Biochemist: What surface does this antibody Fv cover on its target, an archaeal CRM domain-containing protein?

The target sequence is MAKDRFTPITVRIGKDGITDSVVSELSDQLSKRGLVKAKANRGMLNGSSERTDAFEGLADATGSLLVHSRGNIAVFWSGRS

The starting Fv is VH: EVQLEQSGAELMKPGASVKISCKATGYTITDDYMEWIKQRPGHSLEWIGEIDVDDGEIYYNEKVKGKVTFTADASSNTAYMQLSSLTSEDSAVYYCARAEFPPDYWGQGTTLTVSS VL: DIELTQSPATLSVTPGDSVSLSCRASQSVGKALHWYQQKSHESPRLLIKYVSFLESGIPSRFSGSGSGTDFTLSINSVETEDFGVYFCQQDDSYSVTFGGGTKLDIK

Predicted starting complex, target first:
């Protein structure tokens, strides 16, 4: 798309948590871009420990690196420059 | 093309309130956080806080609690920041910015001058 | 709050010189460190995110490095359009802070 580099890339994590669909979407976006943002809807991942565990698990499932998380947002790096 | 258009300069008296608008085009403000940043002349940038426009969750810098209120109107694609009980310390340029990995698009700034 | 200390405060160079600008955090911010350029009477412009990822449209003469508490913005062969103030910013926590800036003047 003509606006892809200026359009936010966000993978949403809904009520069902980290499903196969979420893993697949994040993997697809990471194949297209070096950095991808994921956002958990409010209340889906409670507590900082639960959020950290979930985001780290998502990094493992996609073969990516968790480079930052803040609140319900995490940033993943494909590991490719 | 993403653009953030802020309302014009304001000249205010101490004790008044002011509301600064930030209209987005080229994206939908419910997709990202909107951040607000203050810059006094000759000073660095100061983070005021952010609003997750999608769910209304707001995070204020502790130093501005009670002075600042964030709102947004999804139907007009516009975010707002209200400053109350103005003092000369509030004289600054205020920016809105879209927060994607970190703030990547900034409004042009709104100059606020508070003088008696 | 995490303090970001930038040095030097002002750096005067001739076009063609290569320079390095320093940003030191009072505690580790991991890779959540970003760089901005601000020219007179303009809003800040994002240059580099997450230490080393160059933002789209930024010339390749800009690069970033570091981790934890010590970070560097490098400009290889400064051009006249590069003068202005450079800020680092961290967002490792909800305590988002900016450095004091380094002013890059052309000699």
């Amino acid at each position: 798309m003509a606006k892809d580099r200026f359009t936010p890339i966000t993978v949403r994590i809904g009520k069902d948590g980290i499903t196969d669909s979420v893993v697949s979407e994040l993997s697809d976006q990471l194949s297209k871009r070096g950095l991808v943002k994921a956002k958990a809807n409010r209340g889906m991942l409670n507590g900082s420990s639960e959020r950290t565990d979930a985001f780290e698990g998502l990094a493992d499932a996609t073969g990516s690196l968790l480079v930052h998380s803040r609140g319900n947002i995490a940033v993943f790096w494909s590991g490719r420059s | 093309e993403v653009q953030l258009e802020q309302s014009g300069a304001e000249l205010m008296k101490p004790g008044a309130s002011v509301k600064i608008s930030c209209k987005a085009t080229g994206y939908t403000i419910t997709d990202d956080y909107m951040e607000w940043i203050k810059q006094r002349p000759g000073h660095s940038l100061e983070w005021i806080g952010e609003i997750d426009v999608d769910d209304g969750e707001i995070y204020y810098n502790e130093k501005v609690k009670g002075k600042v209120t964030f709102t947004a109107d999804a139907s007009s694609n516009t975010a707002y920041m209200q400053l109350s009980s103005l003092t000369s310390e509030d004289s600054a340029v205020y920016y809105c910015a879209r927060a994607e990995f970190p703030p990547d698009y900034w409004g042009q700034g709104t100059t606020l001058t508070v003088s008696s | 709050d995490i303090e970001l200390t930038q040095s030097p405060a002002t750096l005067s160079v001739t076009p063609g010189d290569s320079v390095s600008l320093s940003c030191r955090a009072s505690q580790s911010v991991g890779k959540a460190l970003h760089w901005y350029q601000q020219k007179s009477h303009e809003s800040p412009r994002l240059l580099i995110k997450y230490v080393s990822f160059l933002e789209s449209g930024i010339p390749s003469r800009f690069s970033g490095s570091g981790s934890g508490t010590d970070f560097t913005l490098s400009i290889n062969s400064v051009e006249t359009e590069d003068f202005g103030v450079y800020f680092c910013q961290q967002d490792d926590s909800y305590s988002v802070t900016f450095g004091g800036g380094t002013k890059l003047d052309i000699k």

Structural biologist: Mostly strands and nearby loops, with basic side chains beside a hydrophobic patch. The structures and binding effects are all computed, not measured. Numbering runs sequentially along each chain, following no antibody scheme.

Biochemist: Heavy-chain Asp54 forms a salt bridge with target Arg12. How does D54E fare against the starting baseline?

Structural biologist: About equally in the predictions, so Asp stays. The longer Glu bridges to both Arg12 and Lys39 of the target, with no evident benefit.

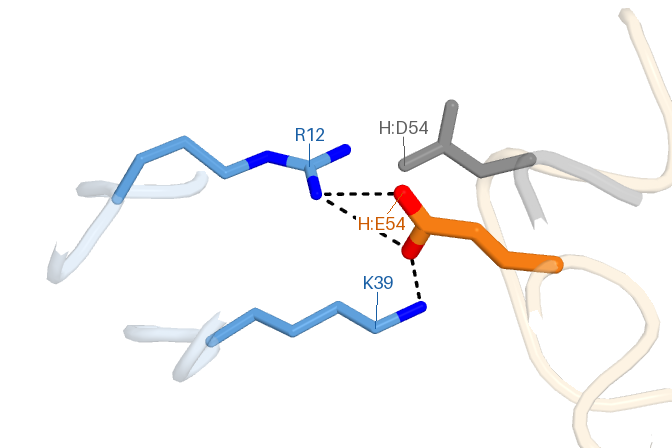
Heavy-chain D54E, with the old side chain gray, the new one orange, and target Arg12 and Lys39 blue. These views use one predicted model apiece and draw its polar contacts as dashes; some don't hold up in repeat predictions, and the text doesn't count them.

Biochemist: Light-chain Lys31 grazes target Val67. Which binds more strongly, K31M or the baseline?

Structural biologist: The variant is predicted to be stronger and becomes the baseline. Met rests against target Val67 and Trp77, a hydrophobic surface that probably suits it better than a charged Lys.

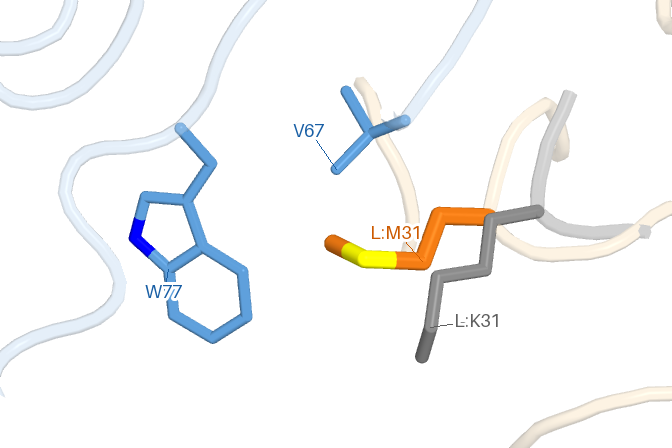
Light-chain K31M beside target Val67 and Trp77.

Biochemist: Heavy-chain Phe101 contacts target Arg70 and Ile73. Light-chain Tyr50 covers target Leu35, Val67, His68 and Val75, hydrogen-bonding to the histidine. Does pairing F101L with Y50V reduce affinity?

Structural biologist: No, predicted affinity seems steady, and neither is kept. Val retains only target Val67, while Leu adds target His68 and Val75, perhaps compensating for the missing tyrosine ring.

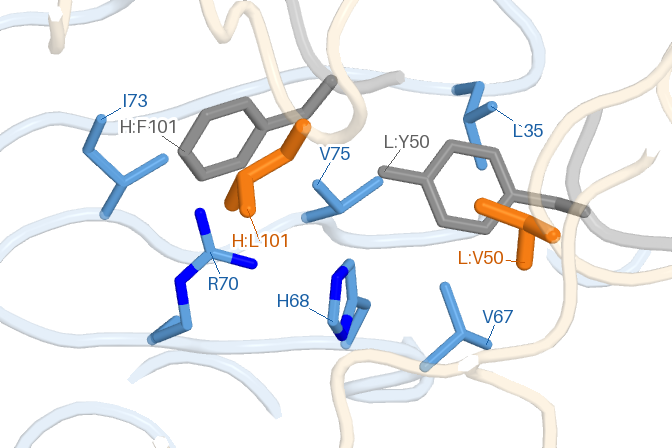
Heavy-chain F101L and light-chain Y50V among target Val67, His68, Arg70, Ile73 and Val75.

Biochemist: Heavy-chain Glu100 brushes target Pro8 and Lys37, and light-chain Asp92 skims target His68 and Ser69. What do E100L and D92Y together do to affinity?

Structural biologist: They leave computed affinity about unchanged, so the baseline stands. Leu leans on target Lys37 and Tyr hardly meets target His68. Small gains and losses around the interface may cancel.

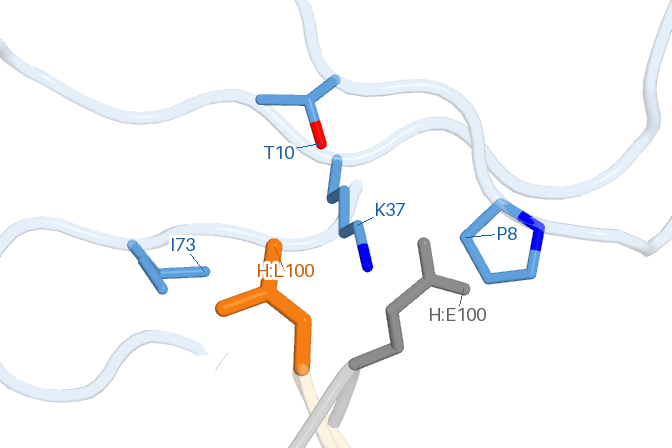
Heavy-chain E100L near target Pro8 and Lys37.

Biochemist: Light-chain Phe53 lies against target Phe6, Leu35 and Trp77, while light-chain Val96 just reaches target Arg70. With F53M and V96D, is binding up, down or flat?

Structural biologist: Up, by prediction, and both carry forward. Met keeps the same hydrophobic partners, and Asp forms a salt bridge with target Arg70. That charge pairing is a plausible cause, though neither replacement is tested alone.

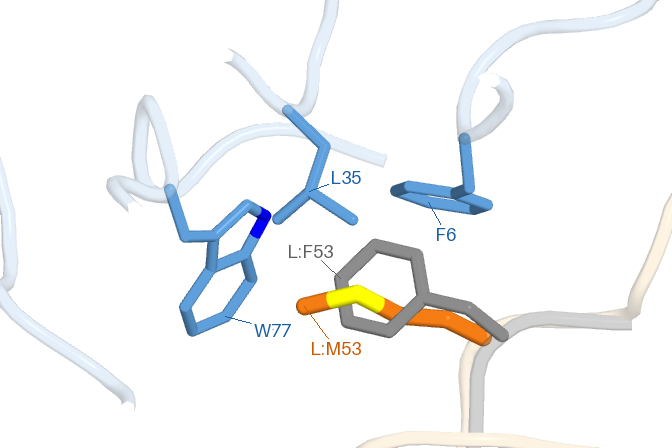
Light-chain F53M with target Phe6, Leu35 and Trp77.

Biochemist: In this baseline, heavy-chain Glu100 has a salt bridge to target Lys37. Does E100Q gain or lose affinity?

Structural biologist: It gains predicted affinity and is kept. Neutral Gln gives up the bridge and only brushes target Pro8, Lys37 and Val75. Some packing appears elsewhere, but the contacts do not clearly explain the gain.

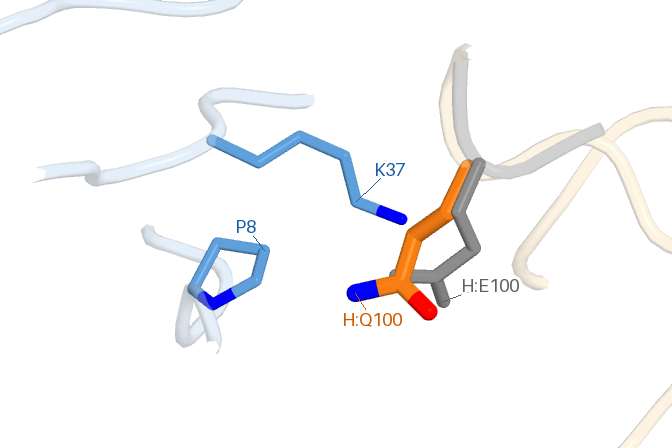
Heavy-chain E100Q beside target Pro8 and Lys37.

Biochemist: Heavy-chain Asp54 now touches target Lys39 and has a backbone hydrogen bond with target Arg42. Heavy-chain Glu57 grazes target Gly71. How does D54E fare with E57S?

Structural biologist: The pair is predicted to fare better and joins the baseline. Glu bridges to target Arg12 and Lys39, and Ser hydrogen-bonds to target Arg42. Since D54E alone is neutral on the starting design, the gain may depend on Ser or on the changed background.

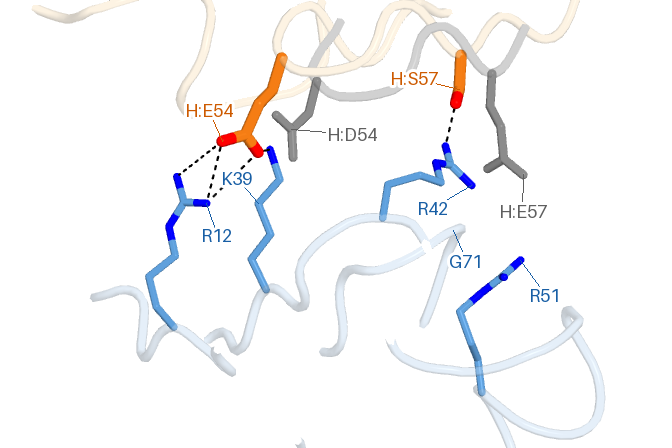
Heavy-chain D54E and E57S with target Arg12, Lys39, Arg42 and Gly71.

Biochemist: Heavy-chain Tyr33 sits against target Ile73. How does Y33H rank against the baseline?

Structural biologist: The baseline is predicted to bind more strongly, and stays. His scarcely reaches target Ile73, suggesting that the smaller, more polar ring covers it less well.

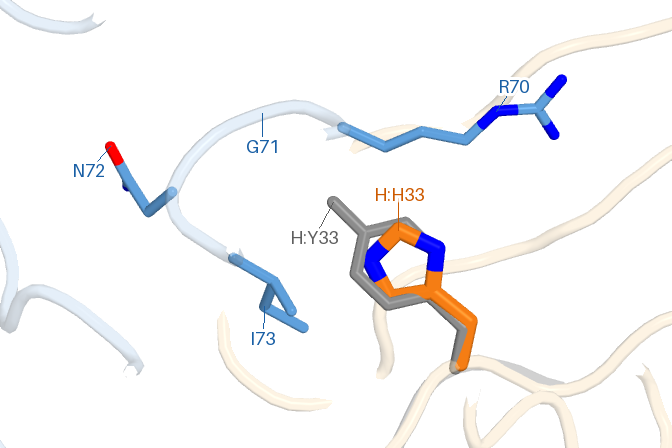
Heavy-chain Y33H near target Asn72 and Ile73.

Biochemist: Heavy-chain Asp32 pairs with the charge of target Lys37, and light-chain Tyr50 still covers its patch. Does D32W with Y50V reduce affinity?

Structural biologist: Yes, predicted affinity falls sharply, and both are dropped. The Fv shifts, Trp merely grazes target Phe6, and Val holds only target Val67 and His68. The lost salt bridge and the thinner packing could both contribute.

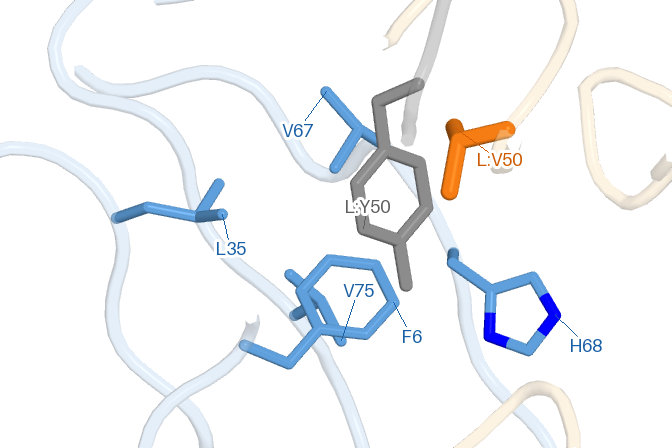
Light-chain Y50V with target Leu35, Val67, His68 and Val75.

Biochemist: What does Y50I alone do to affinity, given that light-chain Tyr50 spans target Leu35, Val67, His68 and Val75?

Structural biologist: It lowers computed affinity greatly, so Tyr remains. Ile reaches target Leu35 and Val67 but misses His68 and Val75. Hydrophobicity apparently cannot substitute for the ring's reach.

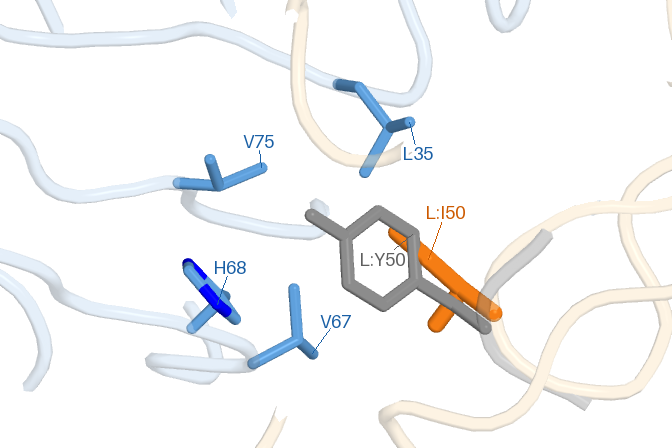
Light-chain Y50I beside target Leu35, Val67, His68 and Val75.

Biochemist: Heavy-chain Asp55 forms a salt bridge with target Arg42. Light-chain Asp96 forms one with target Arg70, which light-chain Ser93 skims. Is binding up, down or flat with D55S, S93Y and D96Y?

Structural biologist: Down in the predictions, so none is kept. The new Ser has a backbone hydrogen bond with target Arg42. Light-chain Tyr96 rests on target Arg70, and light-chain Tyr93 only grazes it. Losing both salt bridges probably outweighs these contacts.

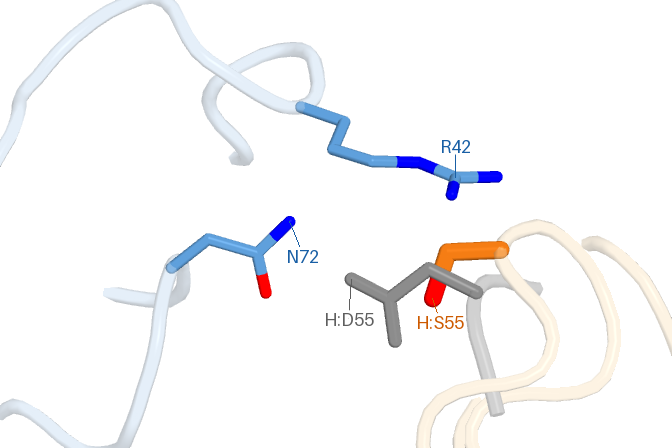
Heavy-chain D55S near target Arg42 and Asn72.

Biochemist: Heavy-chain Thr28 and light-chain Ser52 make no lasting target contact, while heavy-chain Asp32 bridges to target Lys37. Does a step combining T28S, S52M and D32E gain or lose affinity?

Structural biologist: It gains modelled affinity and becomes the baseline. Heavy-chain Ser28 stays unengaged, Glu preserves the bridge, and Met settles on target Trp77. Heavy-chain Gln100 also engages target Pro8 and Lys37. The added packing may help, but no single replacement can take the credit.

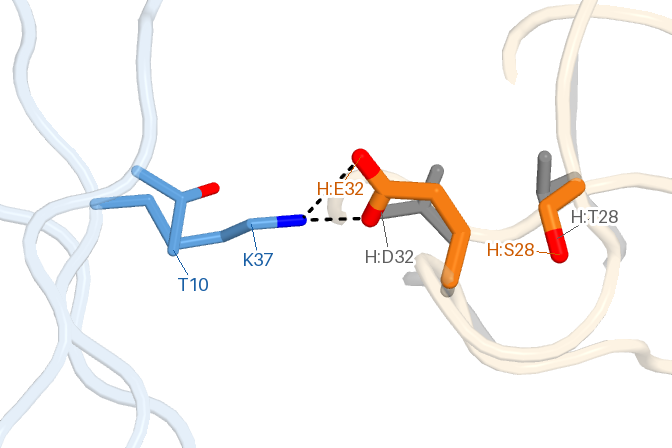
Heavy-chain D32E and T28S with target Thr10 and Lys37.

Biochemist: Heavy-chain Tyr33 contacts target Asn72 and Ile73, heavy-chain Asp55 meets target Arg42, and heavy-chain Gln100 has those Pro8 and Lys37 contacts. How do Y33R, D55T and Q100Y fare together?

Structural biologist: Worse, as modelled, so the baseline holds. The new Tyr contacts target Pro8 and Lys37, but Thr disengages, and Arg lands near target Arg70. Repulsion between those positive charges is one likely cost.

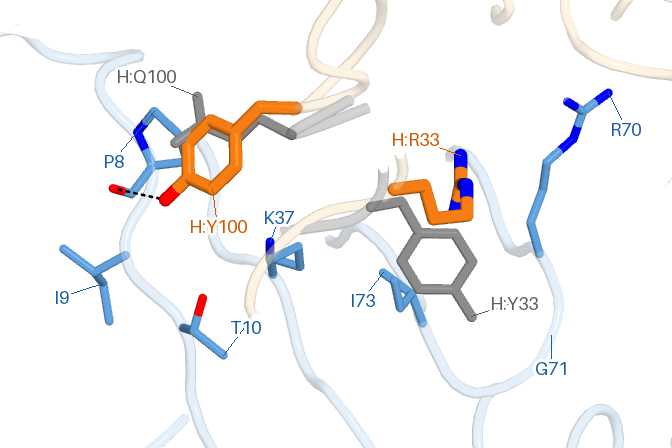
Heavy-chain Q100Y and Y33R among target Pro8, Lys37, Arg70 and Ile73.

Biochemist: Light-chain Tyr50 lies across target Leu35, Val67, His68 and Val75. Which binds more strongly, Y50N or the baseline?

Structural biologist: The baseline, by a wide predicted margin, so it stays. The variant cannot be placed reliably on the target, leaving no contacts to interpret. Asn is presumably too small and polar for this patch.

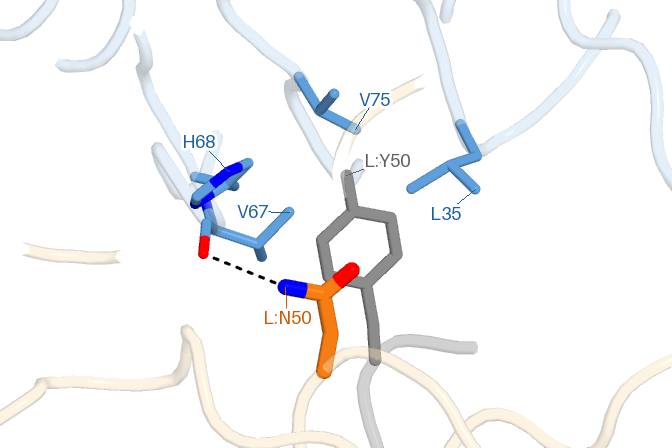
Light-chain Y50N with target Leu35, Val67, His68 and Val75.

Biochemist: Heavy-chain Asp52 forms a salt bridge with target Lys39, and light-chain Met52 rests on target Trp77. Do D52F and M52R together reduce affinity?

Structural biologist: Yes, expected affinity drops steeply, and neither is kept. The Fv shifts, and each new side chain only brushes the old partner. Losing a charge pair and hydrophobic packing together probably explains it.

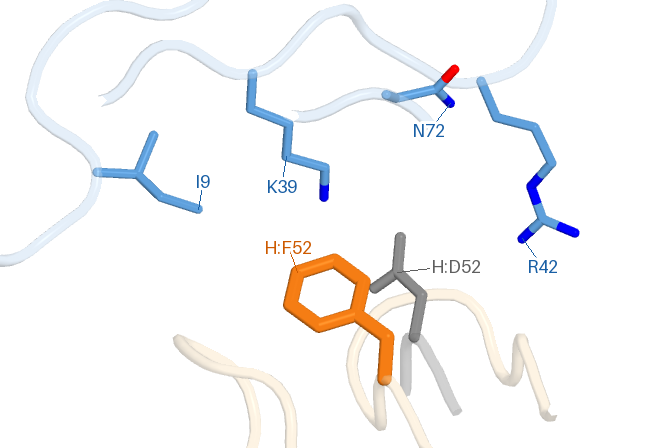
Heavy-chain D52F near target Lys39 and Arg42.

Biochemist: Which design comes out best overall?

Structural biologist: The one with heavy-chain T28S, D32E, D54E, E57S and E100Q, plus light-chain K31M, S52M, F53M and V96D. It is predicted to bind far better than the start, with a confidently modelled interface.

Its sequence is VH: EVQLEQSGAELMKPGASVKISCKATGYSITDEYMEWIKQRPGHSLEWIGEIDVEDGSIYYNEKVKGKVTFTADASSNTAYMQLSSLTSEDSAVYYCARAQFPPDYWGQGTTLTVSS VL: DIELTQSPATLSVTPGDSVSLSCRASQSVGMALHWYQQKSHESPRLLIKYVMMLESGIPSRFSGSGSGTDFTLSINSVETEDFGVYFCQQDDSYSDTFGGGTKLDIK

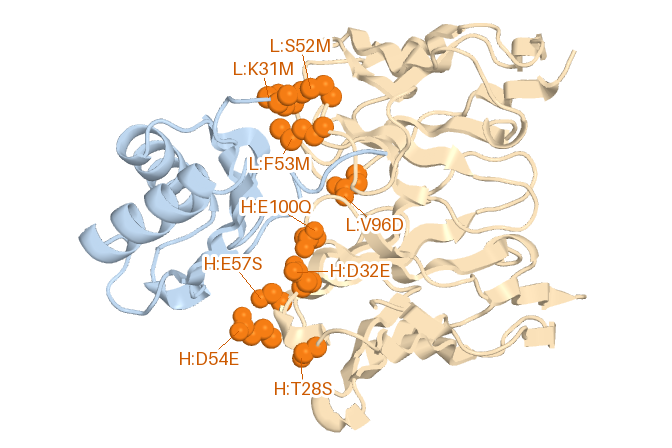
The final complex, with the target pale blue, the binder pale orange, and side chains that differ from the start as orange spheres.

Biochemist: So what does this target want from a binder?

Structural biologist: The predictions favor acids facing its basic residues: heavy-chain Glu32 against target Lys37, heavy-chain Asp52 and Glu54 around target Lys39 and Arg12, and heavy-chain Glu50 and light-chain Asp96 against target Arg70. Heavy-chain position 100 is an exception, where neutral Gln is preferred to Glu.

On the hydrophobic patch, they favor light-chain Tyr50, with methionines at light-chain positions 31, 52 and 53 gathered around target Trp77. Heavy-chain Tyr33 and Phe101 supply aromatic cover for target Ile73.

They argue against shrinking light-chain Tyr50, which is tolerated only alongside heavy-chain F101L, and against His at heavy-chain position 33. Combined replacements also caution, less directly, against swapping bridging acids for aromatics or putting a positive charge beside target Arg70.